Q: The target is a YCII-related domain-containing protein, or possibly one domain of it, and the binder is a nanobody.

Target sequence: MKYVAMIYGNQAKWDSFPAEEWPEAIARQEAFNEKYRQTGELLGAYGLADAAGAMLVRRKDGAPAVTDGPYLETKEYLASFYLLDCESEERAQQIAADMPFADVEPVELWPILHESAADL

Starting nanobody: EVQLVESGGGLVQPGRSLTLSCAASGFIDSNFIMGWYRQAPGKQRELVAAIRGGSIHYADSVKGRFTISRDNAKNSIYLQMNSLRPEDTALYYCAAAFLDNPNTYWGQGTQVTVSS

Predicted complex (target, then binder):
């Protein structure tokens, strides 16, 4: 079953991360990505632009109408997400818990119930 | 897609200086950790210096000799290498990473050789 794993953050939390810890944090991220790409369970990984770049789009008079996002006004915003394909919910939870910053920020794990077939 | 291109490597005598440059293209902003790694023959790649916003990190082996800087308008970083030593000989890579980004972007590398 496929899952989306979402990571939330904010600029202040990332700005406070000690610079002397950057080498280990980067290495842990690279090791995580390589481990789960090798198993075939990590299908994709996506870093988003800062929340200031988020856009809300609606249809007005048959055309796009764009305003500033994000839709929800919170202190923490979606920062990145991962697409997983796992044998079980327990396995997906184990992979999410292995993410480099899971001890600082929770990973929000959602099962994907429906997806379009590749042959549309 | 992010692309990084290093320049400024070469052969220099011990005690001399060299400046490395890295030009980035693609979607890189000031929130990326940008930096220099080096790899000597038979050794693992190591971080030399990194910069994000107003914060800078140096490896202990280069503190006081190397200076990293960033020009956001040119989307570039620089490494000023002073008082070069033979043990600074390595292939130097520019890199860009974000702490929660699953990928580190790498340049092709530029060779620095310090010898008589």
């Amino acid at each position: 079953m496929k899952y989306v794993a979402m990571i939330y953050g904010n600029q202040a939390k990332w700005d406070s991360f000690p610079a002397e810890e950057w080498p280990e944090a980067i290495a842990r991220q690279e090791a995580f990505n390589e481990k789960y790409r090798q198993t075939g369970e990590l299908l994709g990984a996506y870093g988003l632009a800062d929340a200031a770049g988020a856009m809300l789009v609606r249809r007005k008079d048959g055309a796009p109408a764009v305003t500033d996002g994000p839709y929800l006004e919170t202190k923490e915003y979606l920062a990145s997400f991962y697409l997983l394909d796992c044998e079980s919910e327990e396995r997906a939870q184990q992979i999410a818990a292995d993410m480099p910053f899971a001890d600082v920020e929770p990973v929000e794990l959602w099962p994907i119930l429906h997806e379009s077939a590749a042959d549309l | 897609e992010v692309q990084l291109v290093e320049s400024g490597g070469g052969l220099v005598q011990p005690g001399r200086s060299l400046t490395l440059s890295c030009a980035a293209s693609g979607f890189i902003d000031s929130n990326f950790i940008m930096g220099w790694y080096r790899q000597a023959p038979g050794k693992q790649r190591e971080l030399v210096a990194a910069i994000r916003g107003g914060s800078i990190h140096y490896a202990d082996s280069v503190k006081g000799r190397f200076t990293i800087s960033r020009d956001n308008a040119k989307n570039s970083i620089y490494l000023q290498m002073n008082s070069l030593r033979p043990e600074d000989t390595a292939l130097y890579y520019c890199a860009a990473a974000f702490l929660d980004n699953p990928n580190t972007y790498w340049g092709q590398g530029t060779q620095v050789t310090v010898s008589s």

Where on the target does it sit?

A: Mainly on a helical surface that includes the target's Trp14, Trp22, Pro23 and Ile26, with CDR3 reaching strand residues such as Ser80 and Tyr82. Numbering runs sequentially along each chain and follows no antibody scheme. The structures and binding outcomes are all predictions, with no measurements behind them.

Q: Does H57Y, in the binder's CDR2, strengthen binding?

A: Yes, it is predicted to. Both rings lie against the target's Ala19, Glu20, Trp22 and Pro23, so the gain may come from the larger tyrosine covering the same patch more fully. The change enters the parent sequence, the best design so far, against which each new variant is judged.

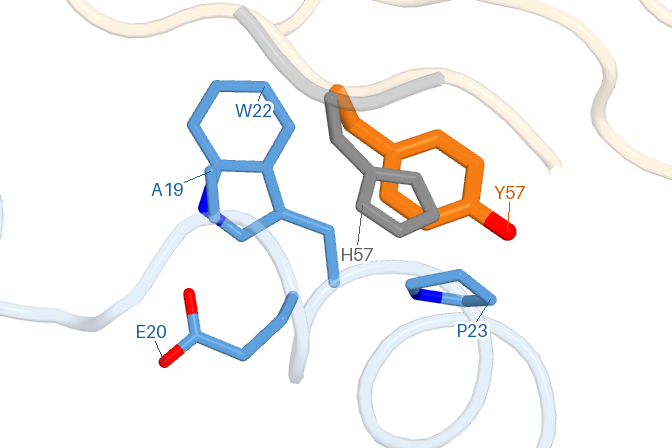
H57Y beside target Ala19, Glu20, Trp22 and Pro23, with the old side chain gray, the new one orange and target residues blue. These views use one predicted model apiece and draw its polar contacts as dashes; the description keeps to bonds found in a majority of the models.

Q: Can you tell me whether D100P, in CDR3, damages the interface?

A: No, it likely benefits predicted binding. Asp100 touches the target's Trp14 and makes a backbone hydrogen bond to its Ser80; proline keeps only the Trp14 contact. It may more than compensate by stiffening the loop or removing a charge beside an aromatic ring. Pro100 is kept.

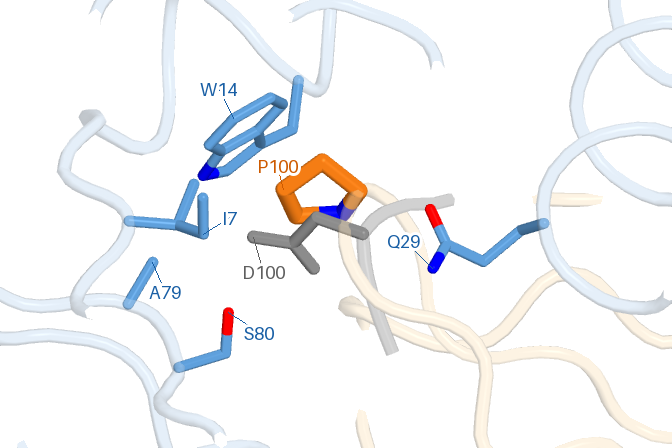
D100P with target Trp14, Ala79 and Ser80.

Q: Are I33M in CDR1 and Y57H together likely to be harmful?

A: Yes, the prediction is much weaker binding. Met33 keeps isoleucine's contact with target Trp22 and adds Ile26, but His57 holds only target Ala19 and Glu20, losing Trp22 and Pro23. That fits the earlier preference for tyrosine, though methionine may share the blame. Neither change is kept.

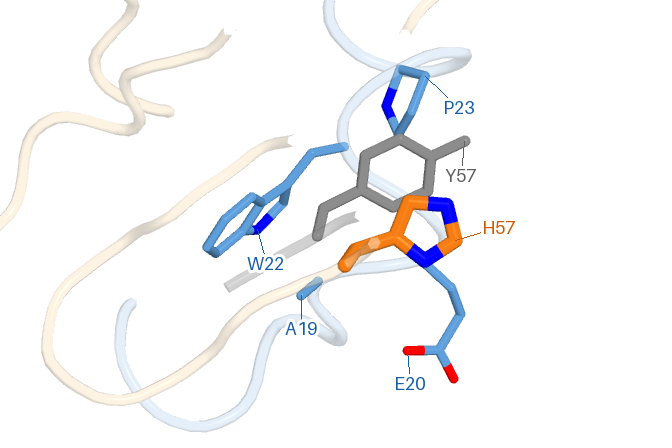
Y57H with target Ala19, Glu20, Trp22 and Pro23.

Q: Is binding impaired by Y57S combined with P102F in CDR3?

A: Not at all; in the model it is enhanced. Serine only grazes the patch that tyrosine covers. Pro102 touches target Gln29 and makes a backbone hydrogen bond to Asn33, whereas Phe102 nestles among the target's Phe17, Ala25, Ile26 and Gln29. The binder's Asn103 trades a hydrogen bond to target Ala45 for bonds to Asn33 and Tyr82, and target Trp14 loses contact with binder Arg52 while gaining Leu99. Burying the phenyl ring plausibly drives the gain, although neither change is tested alone. Both are carried forward.

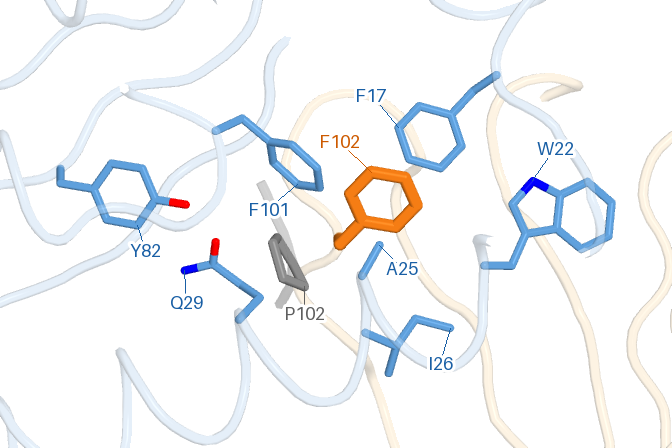
P102F among target Phe17, Ala25, Ile26 and Gln29.

Q: If we make N103K in CDR3, do we lose affinity?

A: Yes, predicted affinity falls sharply. Asparagine's hydrogen bonds to target Asn33 and Tyr82 disappear, and lysine merely brushes Gln29 and Asn33. Binder Asn101 also loses its bond to target Ser80. A short amide that both donates and accepts hydrogen bonds seems to fit where a long cation cannot, and Asn103 stays.

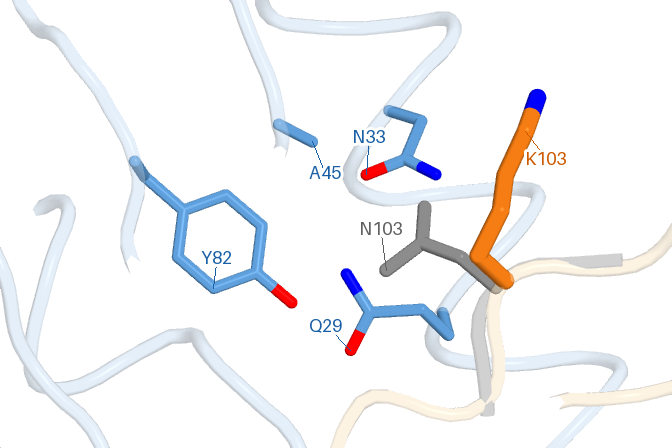
N103K with target Gln29, Asn33 and Tyr82.

Q: What do you predict for target engagement with S57H plus the CDR3 change N101T?

A: Probably little change. His57 rests on target Ala19 and Pro23, more contact than serine makes, and binder Asn103 gains target Gln29. Thr101, however, lacks asparagine's hydrogen bond to target Ser80 and only skims the surface. The effects may cancel, and the parent sequence stands.

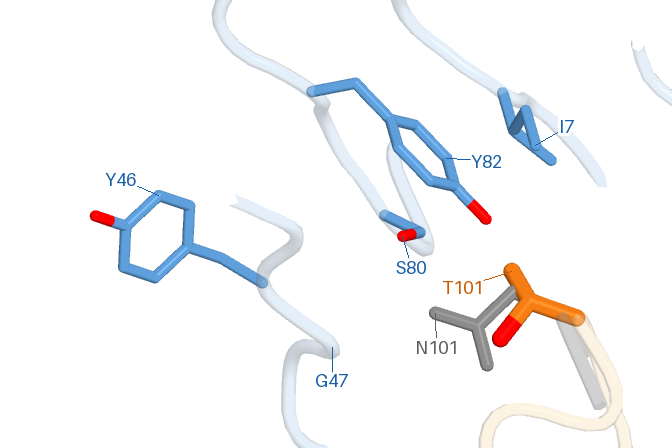
N101T with target Ile7, Ser80 and Tyr82.

Q: Do I51Y and R52S, both in CDR2, strengthen binding?

A: No, modelled binding gets far weaker. Position 51 has little or no target contact either way, but Ser52 gives up arginine's salt bridge to target Asp15 and its contact with Trp22. Other binder residues slip off target Trp22 and Ile26, despite new CDR1 contacts with Gln11 and Trp14. The lost charge pair is a likely cause, though the bulky tyrosine could also disturb the loop. Both are dropped.

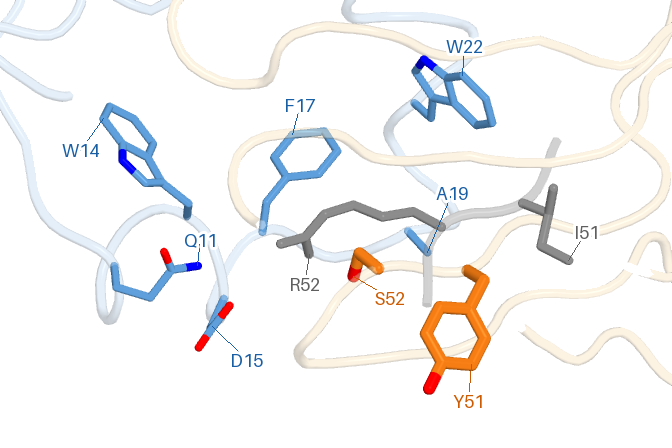
R52S and I51Y with target Trp14, Asp15 and Trp22.

Q: Would F98Y, in CDR3, damage the interface?

A: Yes, binding is expected to suffer. Tyrosine keeps phenylalanine's contact with target Gly47, and both touches Leu48 and hydrogen-bonds to its backbone. Yet binder Asn101 loses its bond to target Ser80, so accommodating the hydroxyl may shift the loop. Phe98 stays.

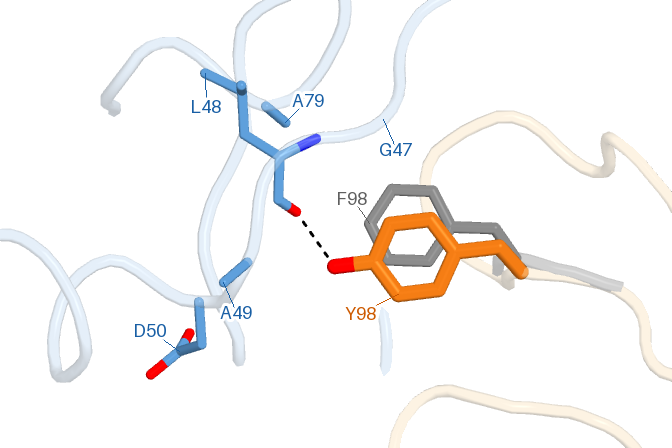
F98Y with target Gly47 and Leu48.

Q: Is T104H, in CDR3, likely to be harmful?

A: Yes, it is predicted to be. Threonine sits at the edge of target Ile26 and Glu30. Histidine presses more firmly on Ile26, but the binder's framework Trp106 loses its hydrogen bond to target Glu30, perhaps because the ring crowds that corner. Thr104 stays.

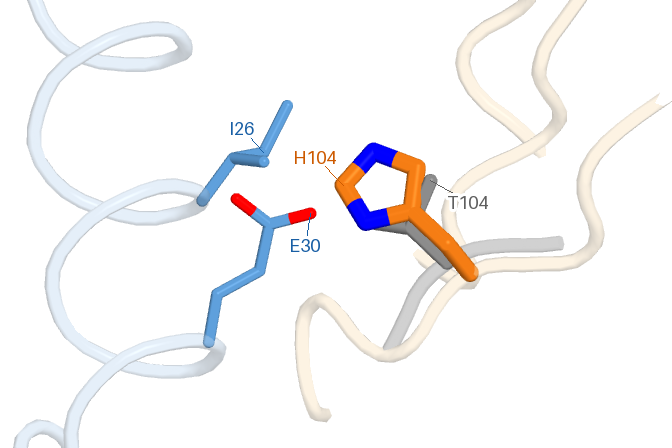
T104H with target Ile26 and Glu30.

Q: Is binding impaired by F98T with L99F, its CDR3 neighbour?

A: Yes, severely, in the model. Thr98 no longer reaches target Gly47, while Phe99 meets the same target Trp14 and Phe17 as leucine. Binder Pro100 gains contact with target Gly47 and Ser80, but the hydrogen bonds from binder Asn101 to target Ser80 and from binder Asn103 to target Tyr82 are lost. The loop appears to settle differently, and neither change is kept.

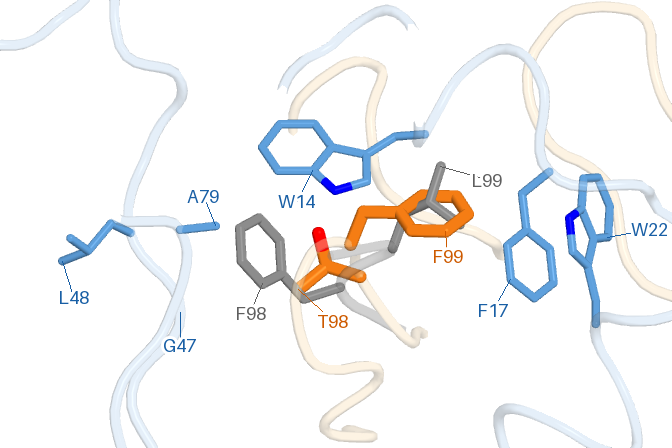
F98T and L99F with target Trp14, Phe17 and Gly47.

Q: If we make F98V alone, do we lose affinity?

A: Yes, computed affinity falls. Valine has no lasting contact with the target, and binder Asn101 again loses its bond to target Ser80. Having no side chain, target Gly47 leaves backbone exposed, which a flat phenyl ring probably covers better than a short branched group. The parent sequence is unchanged.

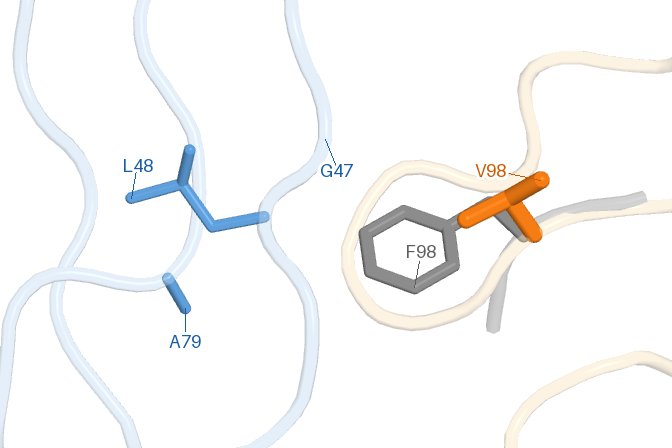
F98V with target Gly47, Leu48 and Ala79.

Q: Predict the consequence of S57Y with A97T, in CDR3, for target engagement.

A: Probably stronger engagement. Tyr57 turns serine's glancing contacts into firm ones with target Ala19, Trp22 and Pro23, while Thr97 touches target Ile26 as alanine does. The restored ring is the likelier source of the predicted gain, but threonine's share is unknown. Both join the parent sequence.

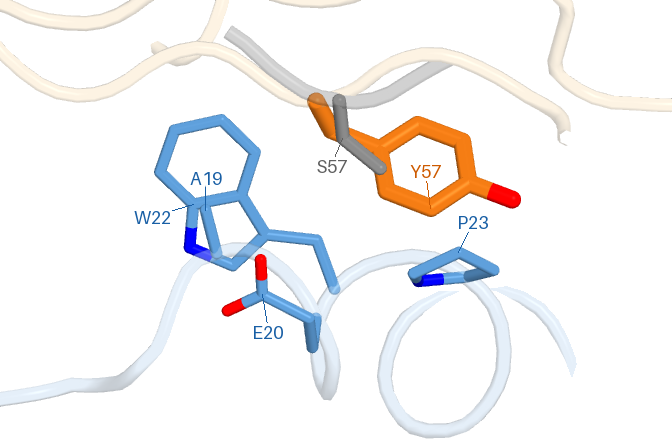
S57Y with target Ala19, Trp22 and Pro23.

Q: Does T97L strengthen binding?

A: No, predicted binding gets weaker. Leucine still meets target Ile26, and binder Phe102 gains contact with the target's Phe101, but binder Trp106 loses both its hydrogen bond and its packing with target Glu30. As at position 104, extra bulk near Ile26 may push that pair apart. Thr97 stays.

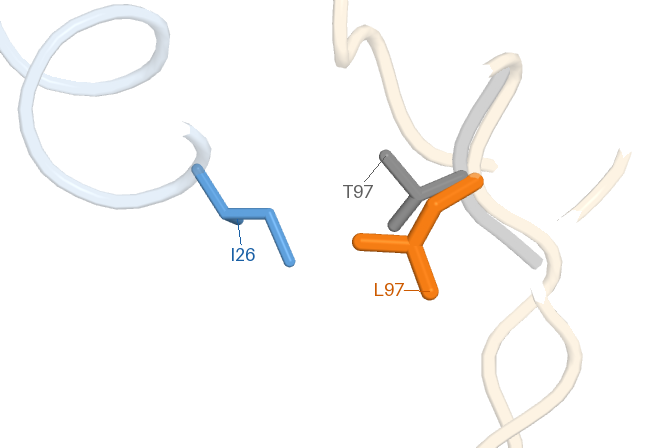
T97L with target Ile26.

Q: Can you tell me whether M34R in CDR1, together with L99S, damages the interface?

A: No, binding is expected to hold. Neither residue at 34 has a stable target contact. Ser99 gives up leucine's contact with target Trp14, while binder Phe102 picks up target Phe101. Leu99 thus looks dispensable here, but with no clear gain the parent sequence stands.

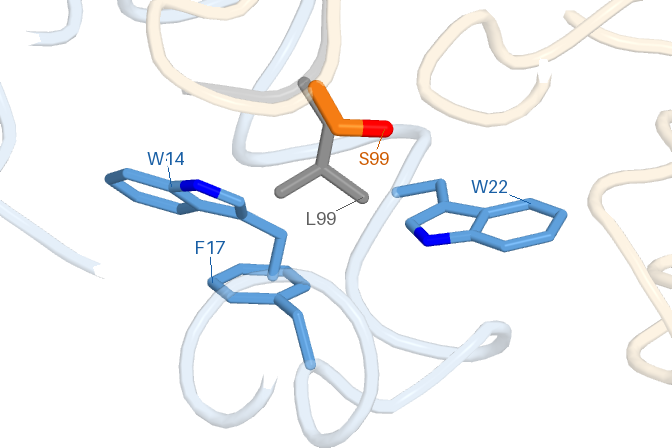
L99S with target Trp14, Phe17 and Trp22.

Q: Are L99P and N101G together likely to be harmful?

A: Yes, the model says so. Proline keeps leucine's contact with target Trp14, and binder Phe98 gains target Leu48, but Gly101 loses asparagine's hydrogen bond and close fit to target Ser80. That loss may be responsible, though both changes also alter backbone flexibility. Neither is kept.

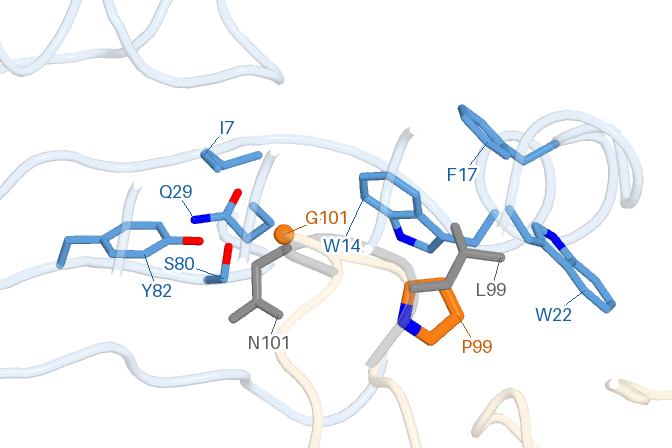
L99P and N101G with target Trp14, Ser80 and Tyr82.

Q: Is binding impaired by R52K?

A: No, it is predicted to be preserved. Lysine keeps the salt bridge to target Asp15 and the contact with Trp22, losing arginine's hydrogen bond to the Trp14 backbone. Binder Asn31 and Leu99 gain contact with target Trp14 and Phe17, respectively. A long, positive side chain seems sufficient, and the parent sequence retains Arg52.

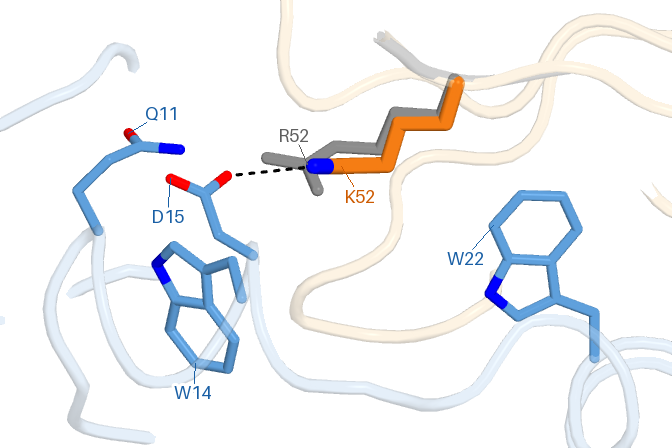
R52K with target Trp14, Asp15 and Trp22.

Q: Which design is best overall?

A: The one carrying H57Y, A97T, D100P and P102F. Its predicted binding is far better than the starting nanobody's, and its interface is modelled with confidence.

Final sequence: EVQLVESGGGLVQPGRSLTLSCAASGFIDSNFIMGWYRQAPGKQRELVAAIRGGSIYYADSVKGRFTISRDNAKNSIYLQMNSLRPEDTALYYCAATFLPNFNTYWGQGTQVTVSS

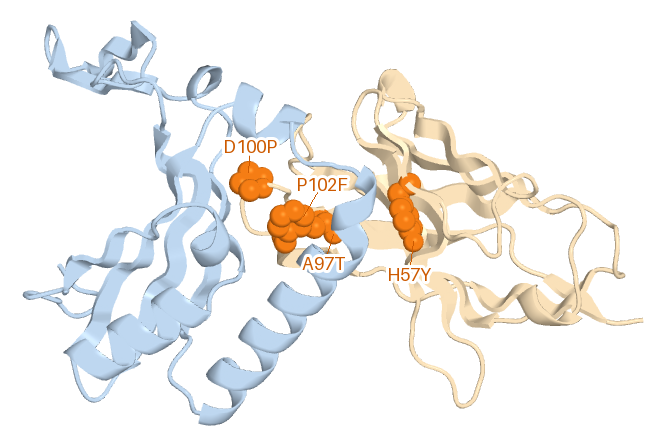
The final complex, with the target pale blue, the binder pale orange and side chains that differ from the start as orange spheres.

Q: So what does this target want from a binder?

A: The predictions favor three aromatic rings on the binder: Tyr57 over target Ala19, Trp22 and Pro23, Phe102 among target Phe17, Ala25 and Ile26, and Phe98 on target Gly47. They also favor proline at 100, a long cation at 52 facing target Asp15, and Asn103 bonding to target Asn33 and Tyr82. Binder Asn101's bond to target Ser80 vanishes in several poorer variants, though one variant holds level without it.

They disfavor lysine at 103, valine or tyrosine at 98, and bulky side chains at 97 or 104, where the bond from binder Trp106 to target Glu30 is at risk. An added contact tends not to pay when it costs a neighbour its hydrogen bond.